The target is a phage head-tail adapter protein from Bacillota.

Target sequence: MRYDTPIFFQKIEHGAYDAATGNYGPQTISETRRMASVFDTGVDMMRLIYGRIEDGSVTAHIQNHYDRAFDRIRIGEKLYKVERARNLRHKQTFVLTEVQE

Starting binder sequence: HFFYEIDQAIRRLAAANGSPAAVAAFKDVLVRLKAEVIAGGGRSARDRRRIRLLNNLYLILTEMEEEPEDPAQVAAELRALLREYQQ

Predicted structure:
């Protein structure tokens, strides 16, 4: 398994409240990079069955635990939400579904 | 049949304390069930949801093989996932 795909954990920060105007400032997004193995969920079962039915999700494995709060994961130009995460002893796995802002 | 087969496979995995043979047997059940869903059409919302479940169960078993985990914990996770898809 190759960990050659950068993925970016995004934290969305709310803008500061301005009491003089009663408005919030603009959001900011911070990112933290991890190298991951990324593949279509179910690719191994698709090879075994020789049939192809896309389920619309991807799986990402990282060789560590990302323990900070985050809202989304970006891979390339696409944003994903976490549908399921598993903490293994030495790695973490995510099942991701693409989202649109 | 579909959900029952998966429940029974989870029970067998737990009873065998997550042995490699039991994991392989569970994967064989998942492959057979996926082939059955595809043979019956494979494109309805129900079918796609079932395929998604099968893919996720198979993924968990593969991850268990790659990095050994407590079999009781894995069985509990598999049961929770199954129940999520039964709703």
């Amino acid at each position: 398994m190759r960990y050659d795909t950068p993925i970016f954990f995004q934290k969305i920060e709310h803008g500061a409240y301005d009491a003089a105007t009663g408005n919030y400032g603009p959001q900011t997004i911070s990112e933290t990079r991890r190298m991951a193995s990324v593949f279509d969920t179910g690719v191994d079962m698709m090879r075994l069955i020789y049939g192809r039915i896309e389920d619309g999700s991807v799986t990402a494995h990282i060789q560590n635990h990302y323990d900070r709060a985050f809202d989304r994961i970006r891979i390339g130009e696409k944003l994903y939400k976490v549908e399921r995460a598993r903490n293994l002893r030495h790695k973490q796995t995510f099942v991701l579904t693409e989202v649109q802002e | 049949h579909f959900f029952y087969e998966i429940d029974q496979a989870i029970r067998r995995l737990a009873a065998a304390n997550g042995s490699p043979a039991a994991v392989a047997a569970f994967k064989d059940v998942l492959v057979r069930l996926k082939a059955e869903v595809i043979a019956g059409g494979g494109r309805s919302a129900r079918d796609r949801r079932r395929i998604r479940l099968l893919n996720n169960l198979y993924l968990i078993l593969t991850e268990m093989e790659e990095e050994p985990e407590d079999p009781a914990q894995v069985a509990a996770e598999l049961r929770a996932l199954l129940r999520e898809y039964q709703q």

Every structure and outcome here is a computer prediction, untested by experiment.

Step 1. What does N55D+E77V+L81K do to the binder? Its Asn55 touches target Gly42 and hydrogen-bonds to target Asp55, its Glu77 salt-bridges target Arg86, and its Leu81 grazes target Arg84.

Result: It becomes a much poorer predicted binder, with no reliable placement. Facing one aspartate with another while removing a salt bridge probably spoils the charge match.

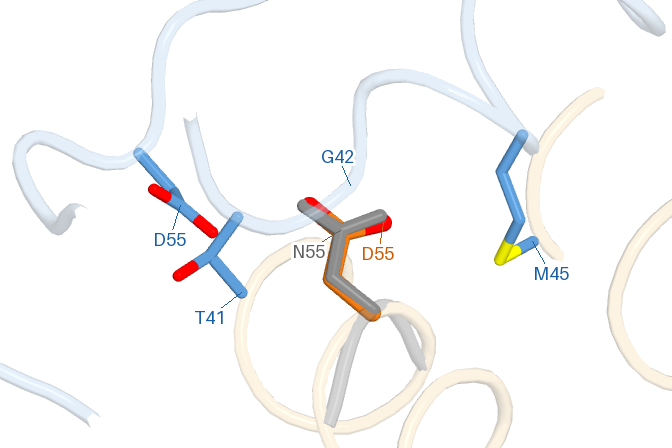
N55D overlaid on the earlier pose near target Gly42 and Asp55, with the old side chain gray, the new orange and target residues blue. These views use one predicted model apiece and draw its polar contacts as dashes; a bond that most other predictions lack is treated as absent in the text.

Step 2. How does Y58F+I60E+L81F fare? Tyr58 rests on target Met45 and Leu48, Ile60 lies against target Arg86, and Leu81 is peripheral.

Result: It is predicted to bind far worse, and its position is uncertain. Glu60 may crowd the binder acids already surrounding target Arg86, though the other swaps could contribute.

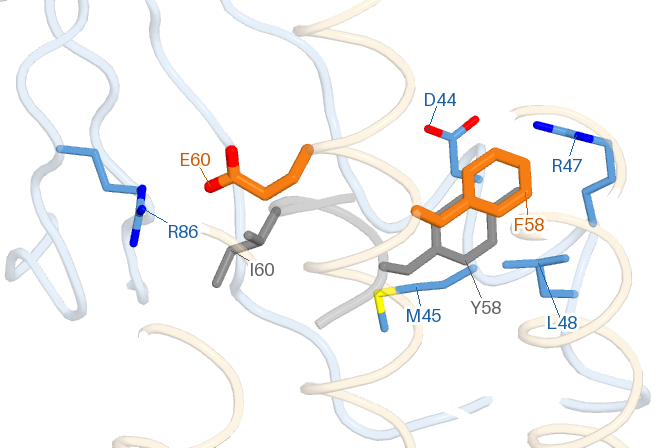
Y58F+I60E with target Met45, Leu48 and Arg86.

Step 3. What about A35R+N55Q+M64Y? Ala35 brushes target Ile49, Asn55 bonds to target Asp55, and Met64 has no lasting partner.

Result: The swaps are predicted to be harmful, leaving no dependable pose. Glutamine keeps the amide but may be too long here.

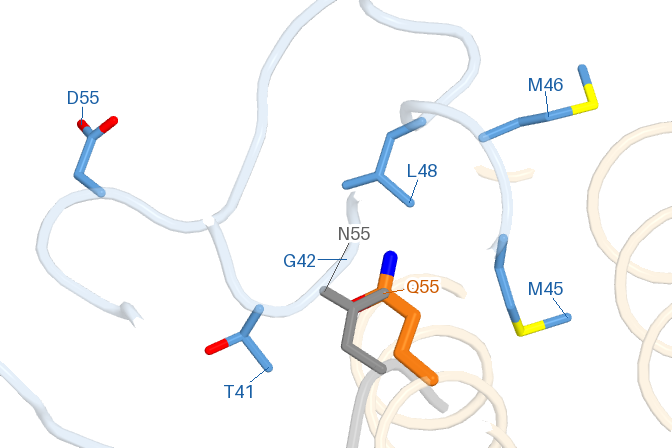
N55Q with target Thr41, Gly42 and Asp55.

Step 4. Does K34R+E65Q+Q86R matter? Lys34 lies across target Met45 and Ile49, while the binder's Glu65 and Gln86 make no consistent contact.

Result: It is predicted to be harmless, and the starting design remains the running best. Arg34 touches the same residues, presumably because it also has a long hydrocarbon stem.

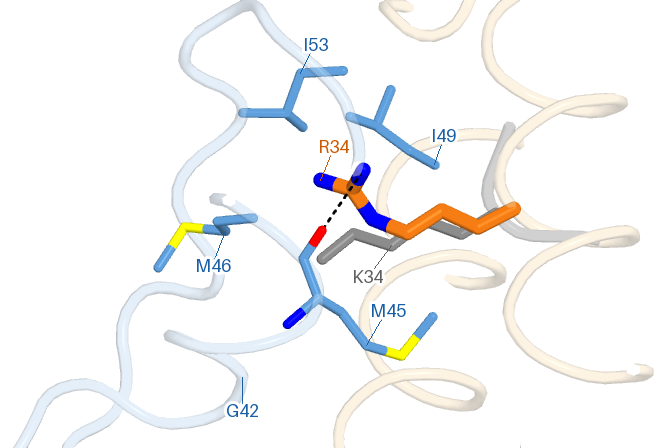
K34R with target Met45 and Ile49.

Step 5. What follows from K34H+E69D+E77R? Lys34 covers target Met45 and Ile49. Glu69 and Glu77 both salt-bridge target Arg86, and Glu69 also touches target Leu88.

Result: This is predicted to destabilize the complex severely, and no clear arrangement emerges. Shortening one acid and reversing the other's charge likely undermines the pairing with target Arg86.

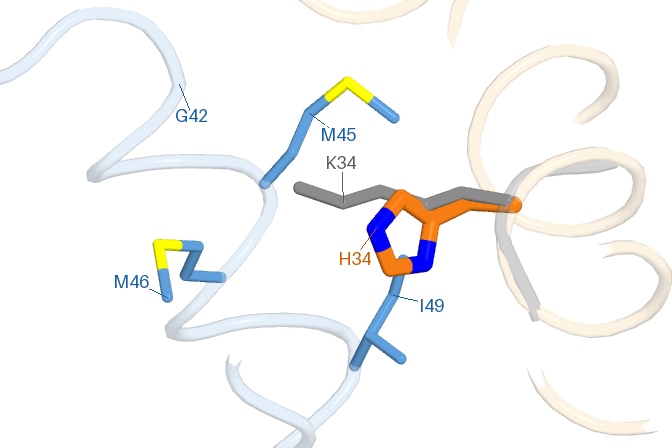
K34H overlaid on the earlier pose near target Met45 and Ile49.

Step 6. How does K34Y+E66D+R79Q compare? Lys34 sits on target Met45 and Ile49, Glu66 salt-bridges target Lys91, and Arg79 has no regular partner.

Result: This is a better predicted binder and becomes the running best. Tyr34 and Asp66 keep their predecessors' contacts. Binder Asn55 now also nestles against target Thr41 and Asp55, and binder Glu67 gains a hydrogen bond to target His90. An aromatic ring plausibly suits the greasy methionine and isoleucine, but its contribution is not isolated.

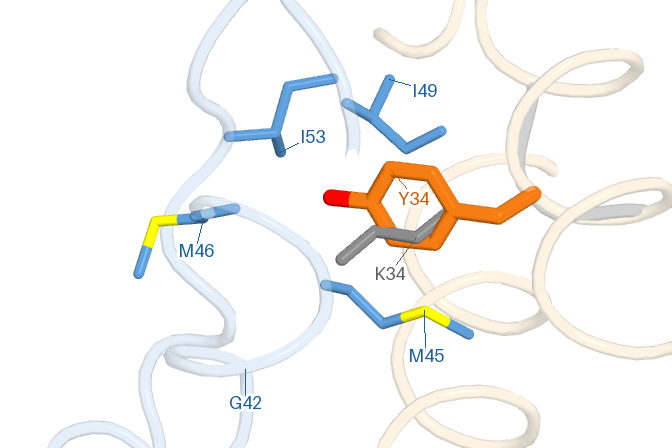
K34Y with target Met45, Ile49 and Ile53.

Step 7. What does E63Q+E67S+L81Q do? Glu63 hydrogen-bonds to target His61 and Thr93 and salt-bridges target Arg86. Glu67 hydrogen-bonds to the target's loop backbone from Arg89 to Lys91, and Leu81 skims target Arg84.

Result: Predicted binding is far worse, with no trustworthy pose. Gln63 lacks the charge for a salt bridge, and Ser67 is probably too short to span the loop.

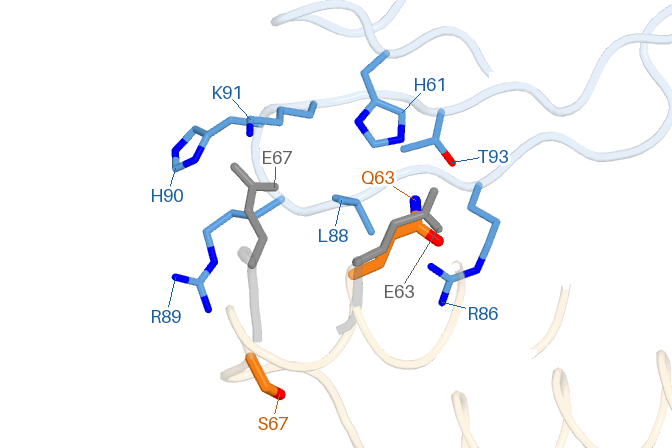
E63Q+E67S overlaid on the earlier pose near target His61, Arg86 and His90.

Step 8. And R52K+E63D+E69T? Binder Arg52 now only brushes target Asp55, while Glu63 and Glu69 both engage target Arg86 and Leu88.

Result: The variant is a much poorer predicted binder, without a settled position. Asp63 keeps the charge, so reach may matter too, although losing Glu69 could also explain this.

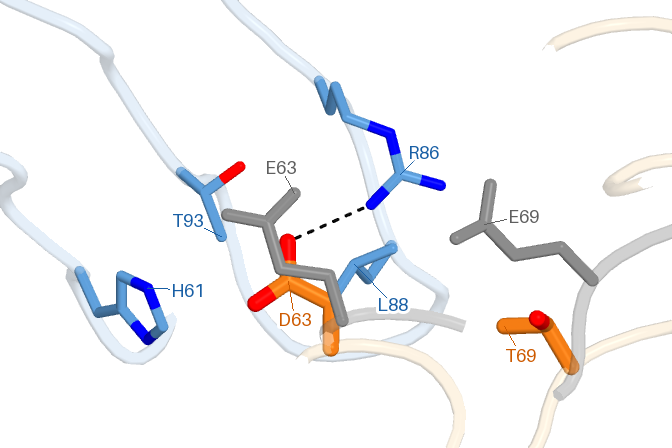
E63D+E69T with target His61, Arg86 and Leu88.

Step 9. What happens with N56R+Y58L+E67H? Asn56 lightly touches target Thr41, Arg84 and Val95. Tyr58 covers target Asp44, Met45 and Leu48, and Glu67 holds the target loop.

Result: The swaps are predicted to be very harmful, and the placement becomes unreliable. Arg56 may repel target Arg84, while leucine offers less surface than tyrosine and histidine cannot mimic a carboxylate.

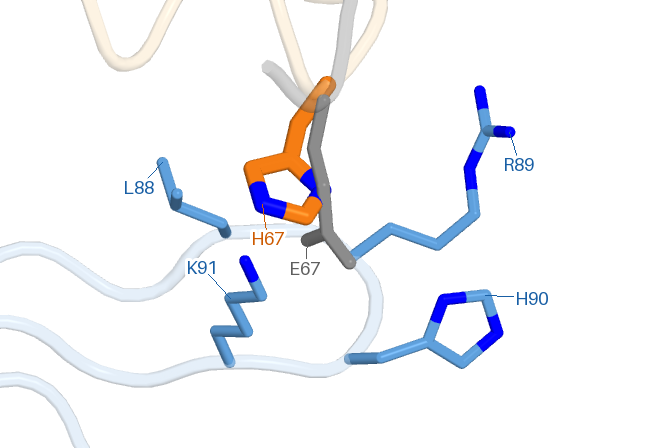
E67H overlaid on the earlier pose near target Leu88 to Lys91.

Step 10. How does I60T+E63A fare? Both Ile60 and Glu63 contact target Arg86, and Glu63 also bonds to target His61 and Thr93.

Result: It is predicted to destabilize the complex greatly, leaving the pose in doubt. Alanine can make none of glutamate's polar bonds, and threonine likely covers less of the arginine's stem.

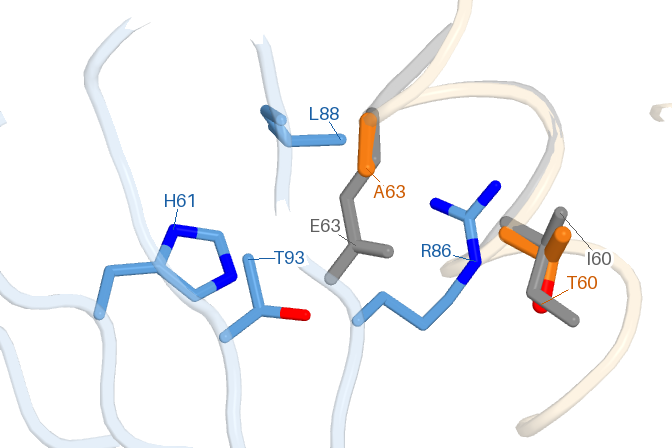
I60T+E63A overlaid on the earlier pose near target His61, Arg86 and Thr93.

Step 11. What about R52H+I60V+E67T? Arg52 grazes target Asp55, Ile60 leans on target Arg86, and Glu67 bonds to the target loop around His90.

Result: This is predicted to bind much worse, with no convincing placement. Threonine, like serine, probably cannot reach the loop's backbone amides.

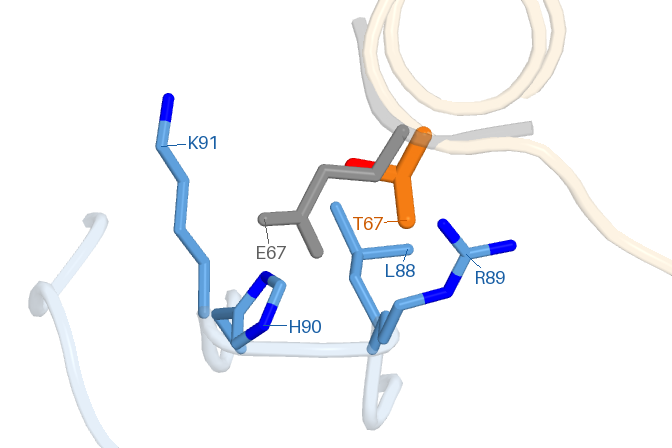
E67T overlaid on the earlier pose near target Leu88 to Lys91.

Step 12. What does N55S+N56Y+I60L change? Asn55 fits against target Thr41, Gly42 and Asp55, Asn56 lies near target Arg84, and Ile60 meets target Arg86.

Result: It gives a far poorer predicted binder of uncertain position. Serine may fall short of target Asp55, and tyrosine may be too bulky at 56.

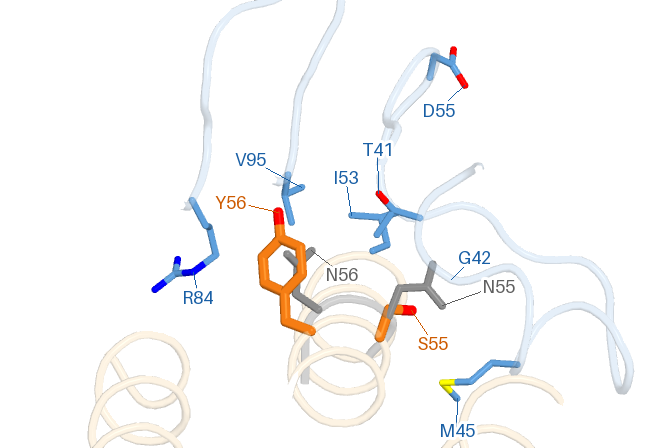
N55S+N56Y with target Thr41, Asp55 and Arg84.

Step 13. How does E5D+I38V+N56Q compare? Glu5 has no steady partner, Ile38 touches target Ile53, and Asn56 just reaches target Thr41, Arg84 and Val95.

Result: The set is predicted to stabilize the complex and joins the running best. Gln56 hydrogen-bonds to target Arg84, Val38 still touches target Ile53, and binder Val31 picks up target Met45, though binder Glu67 loses a hydrogen bond to target His90. Glutamine's extra reach is a plausible, unseparated cause of the gain.

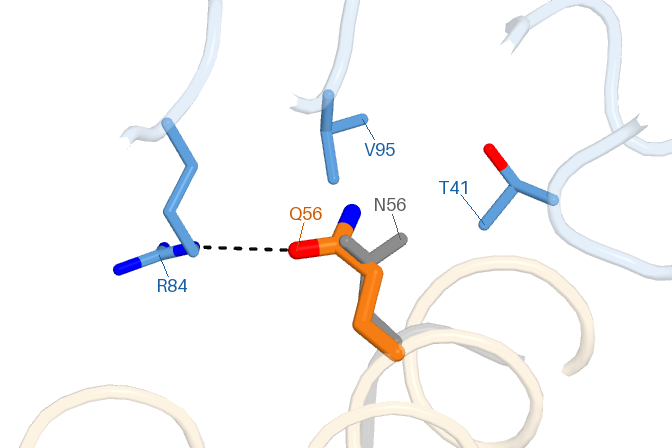
N56Q with target Thr41, Arg84 and Val95.

Step 14. Does Y4R+L57S matter? Neither Tyr4 nor Leu57 consistently touches the target.

Result: The pair is predicted to be helpful and is carried into the running best. Neither new residue holds a target contact, so the contacts do not explain why.

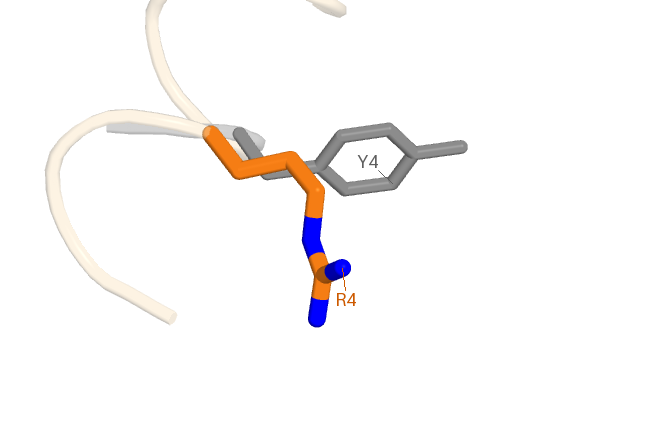
Y4R, with no target residue near enough to draw.

Step 15. Does A21E+D28A+E65Q matter? Ala21, Asp28 and Glu65 all lack stable target contacts.

Result: It is predicted to bind about equally well and is not kept. The new residues also lack partners, and a hydrogen bond from binder Tyr34 to the backbone of target Ile53 appears without evident benefit.

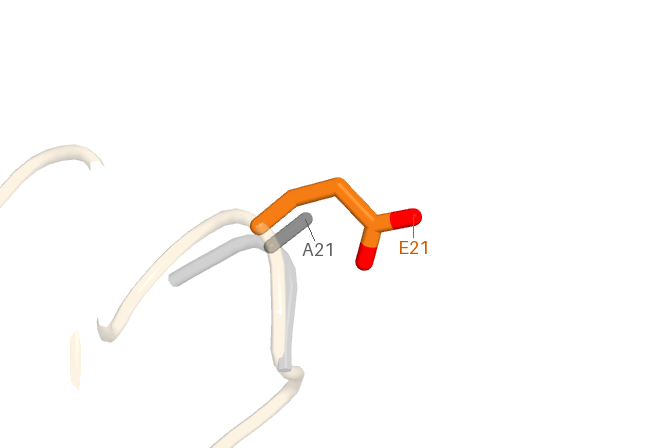
A21E, with no target residue close enough to show.

Step 16. What follows from V38F+E69K+E84I? Val38 touches target Ile53, Glu69 salt-bridges target Arg86, and binder Glu84 salt-bridges target Arg84.

Result: The swaps are predicted to be highly harmful, with no credible pose. Both arginines lose an acidic partner, and phenylalanine may overfill a site that accepts valine or isoleucine.

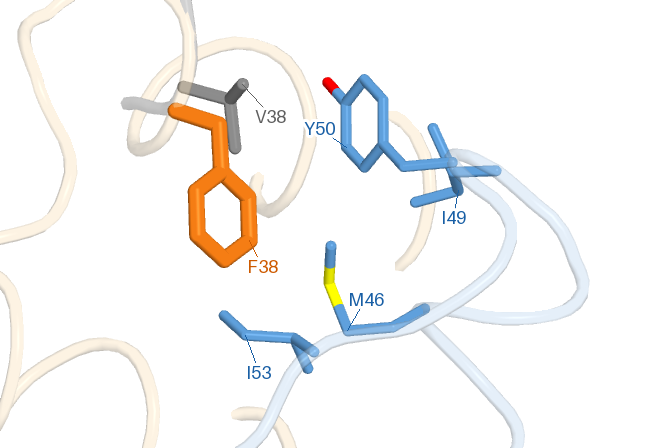
V38F with target Met46, Ile49, Tyr50 and Ile53.

Step 17. How does E67Q+L81I+E84N fare? Glu67 bonds to the backbone of target Arg89, His90 and Lys91. Leu81 brushes target Arg84, which binder Glu84 salt-bridges.

Result: It is a poorer predicted binder. Gln67 stays on the loop but bonds only to the backbone of target Arg89 and His90. Ile81 settles against target Arg84, while Asn84 loses contact. Better packing apparently cannot offset the missing charges.

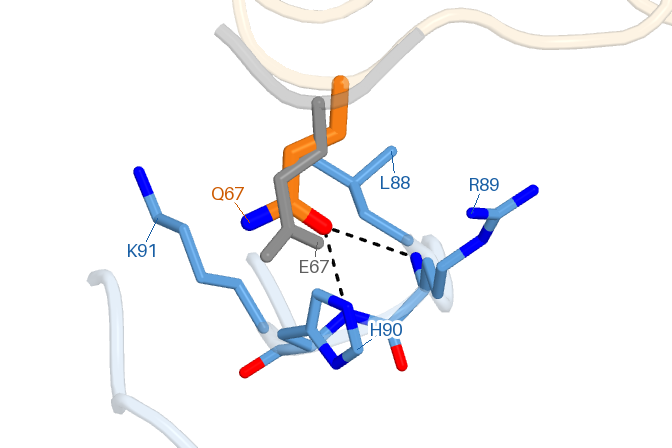
E67Q with target Leu88 to Lys91.

Step 18. What does E63K+E67A do? Glu63 links target His61, Arg86 and Thr93, and Glu67 grips the neighboring target loop.

Result: It is predicted to bind far worse, with no reliable arrangement. Lysine likely repels target Arg86, and alanine's side chain cannot hydrogen-bond to the loop.

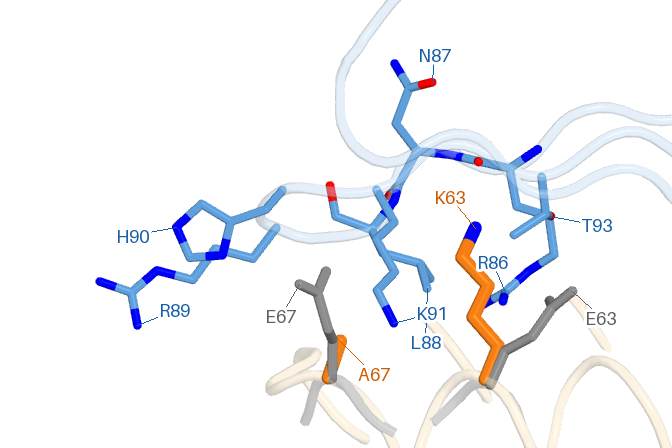
E63K+E67A overlaid on the earlier pose near target Arg86, His90 and Thr93.

The best design overall comes from step 14 and carries Y4R+E5D+K34Y+I38V+N56Q+L57S+E66D+R79Q. It is a far better predicted binder than the start, with a confidently modelled interface.

Final binder sequence: HFFRDIDQAIRRLAAANGSPAAVAAFKDVLVRLYAEVVAGGGRSARDRRRIRLLNQSYLILTEMEDEPEDPAQVAAELQALLREYQQ

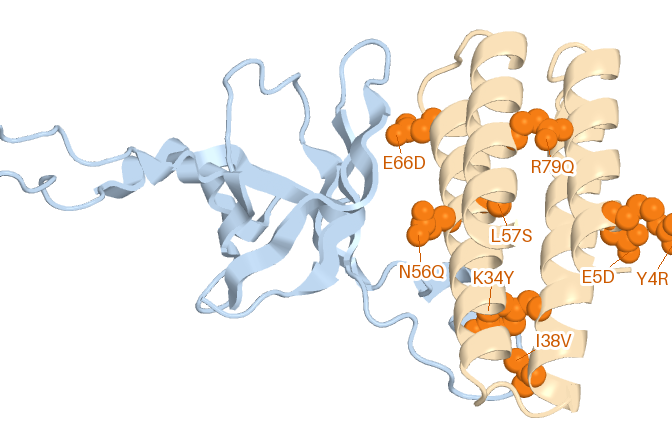
The final complex, with the target pale blue, the binder pale orange and side chains that differ from the start as orange spheres.

The predictions favor acids facing the target's basic strands and loop. Binder Glu63, Glu69 and Glu77 surround target Arg86, binder Glu84 pairs with target Arg84, and either acid at binder position 66 pairs with target Lys91. Binder Glu67 holds the loop backbone, where only glutamine partly substitutes.

They also favor nonpolar cover for target Met45, Leu48, Ile49 and Ile53, supplied by binder Val31, Tyr34, Val38, Ile51 and Tyr58. Binder Leu59 sits on target Phe39 and Thr59, and binder Ile60 on target Arg86. Neutral amides of matching length complete the fit: binder Asn55 for target Asp55, and binder Gln56 for target Arg84.

The predictions argue against shortening, neutralizing or reversing the glutamates at binder positions 63, 67, 69, 77 and 84, and against replacing binder Asn55, Tyr58 or Ile60. Since swaps always come in groups, these preferences are inferred from recurring patterns, and no single swap's effect is established.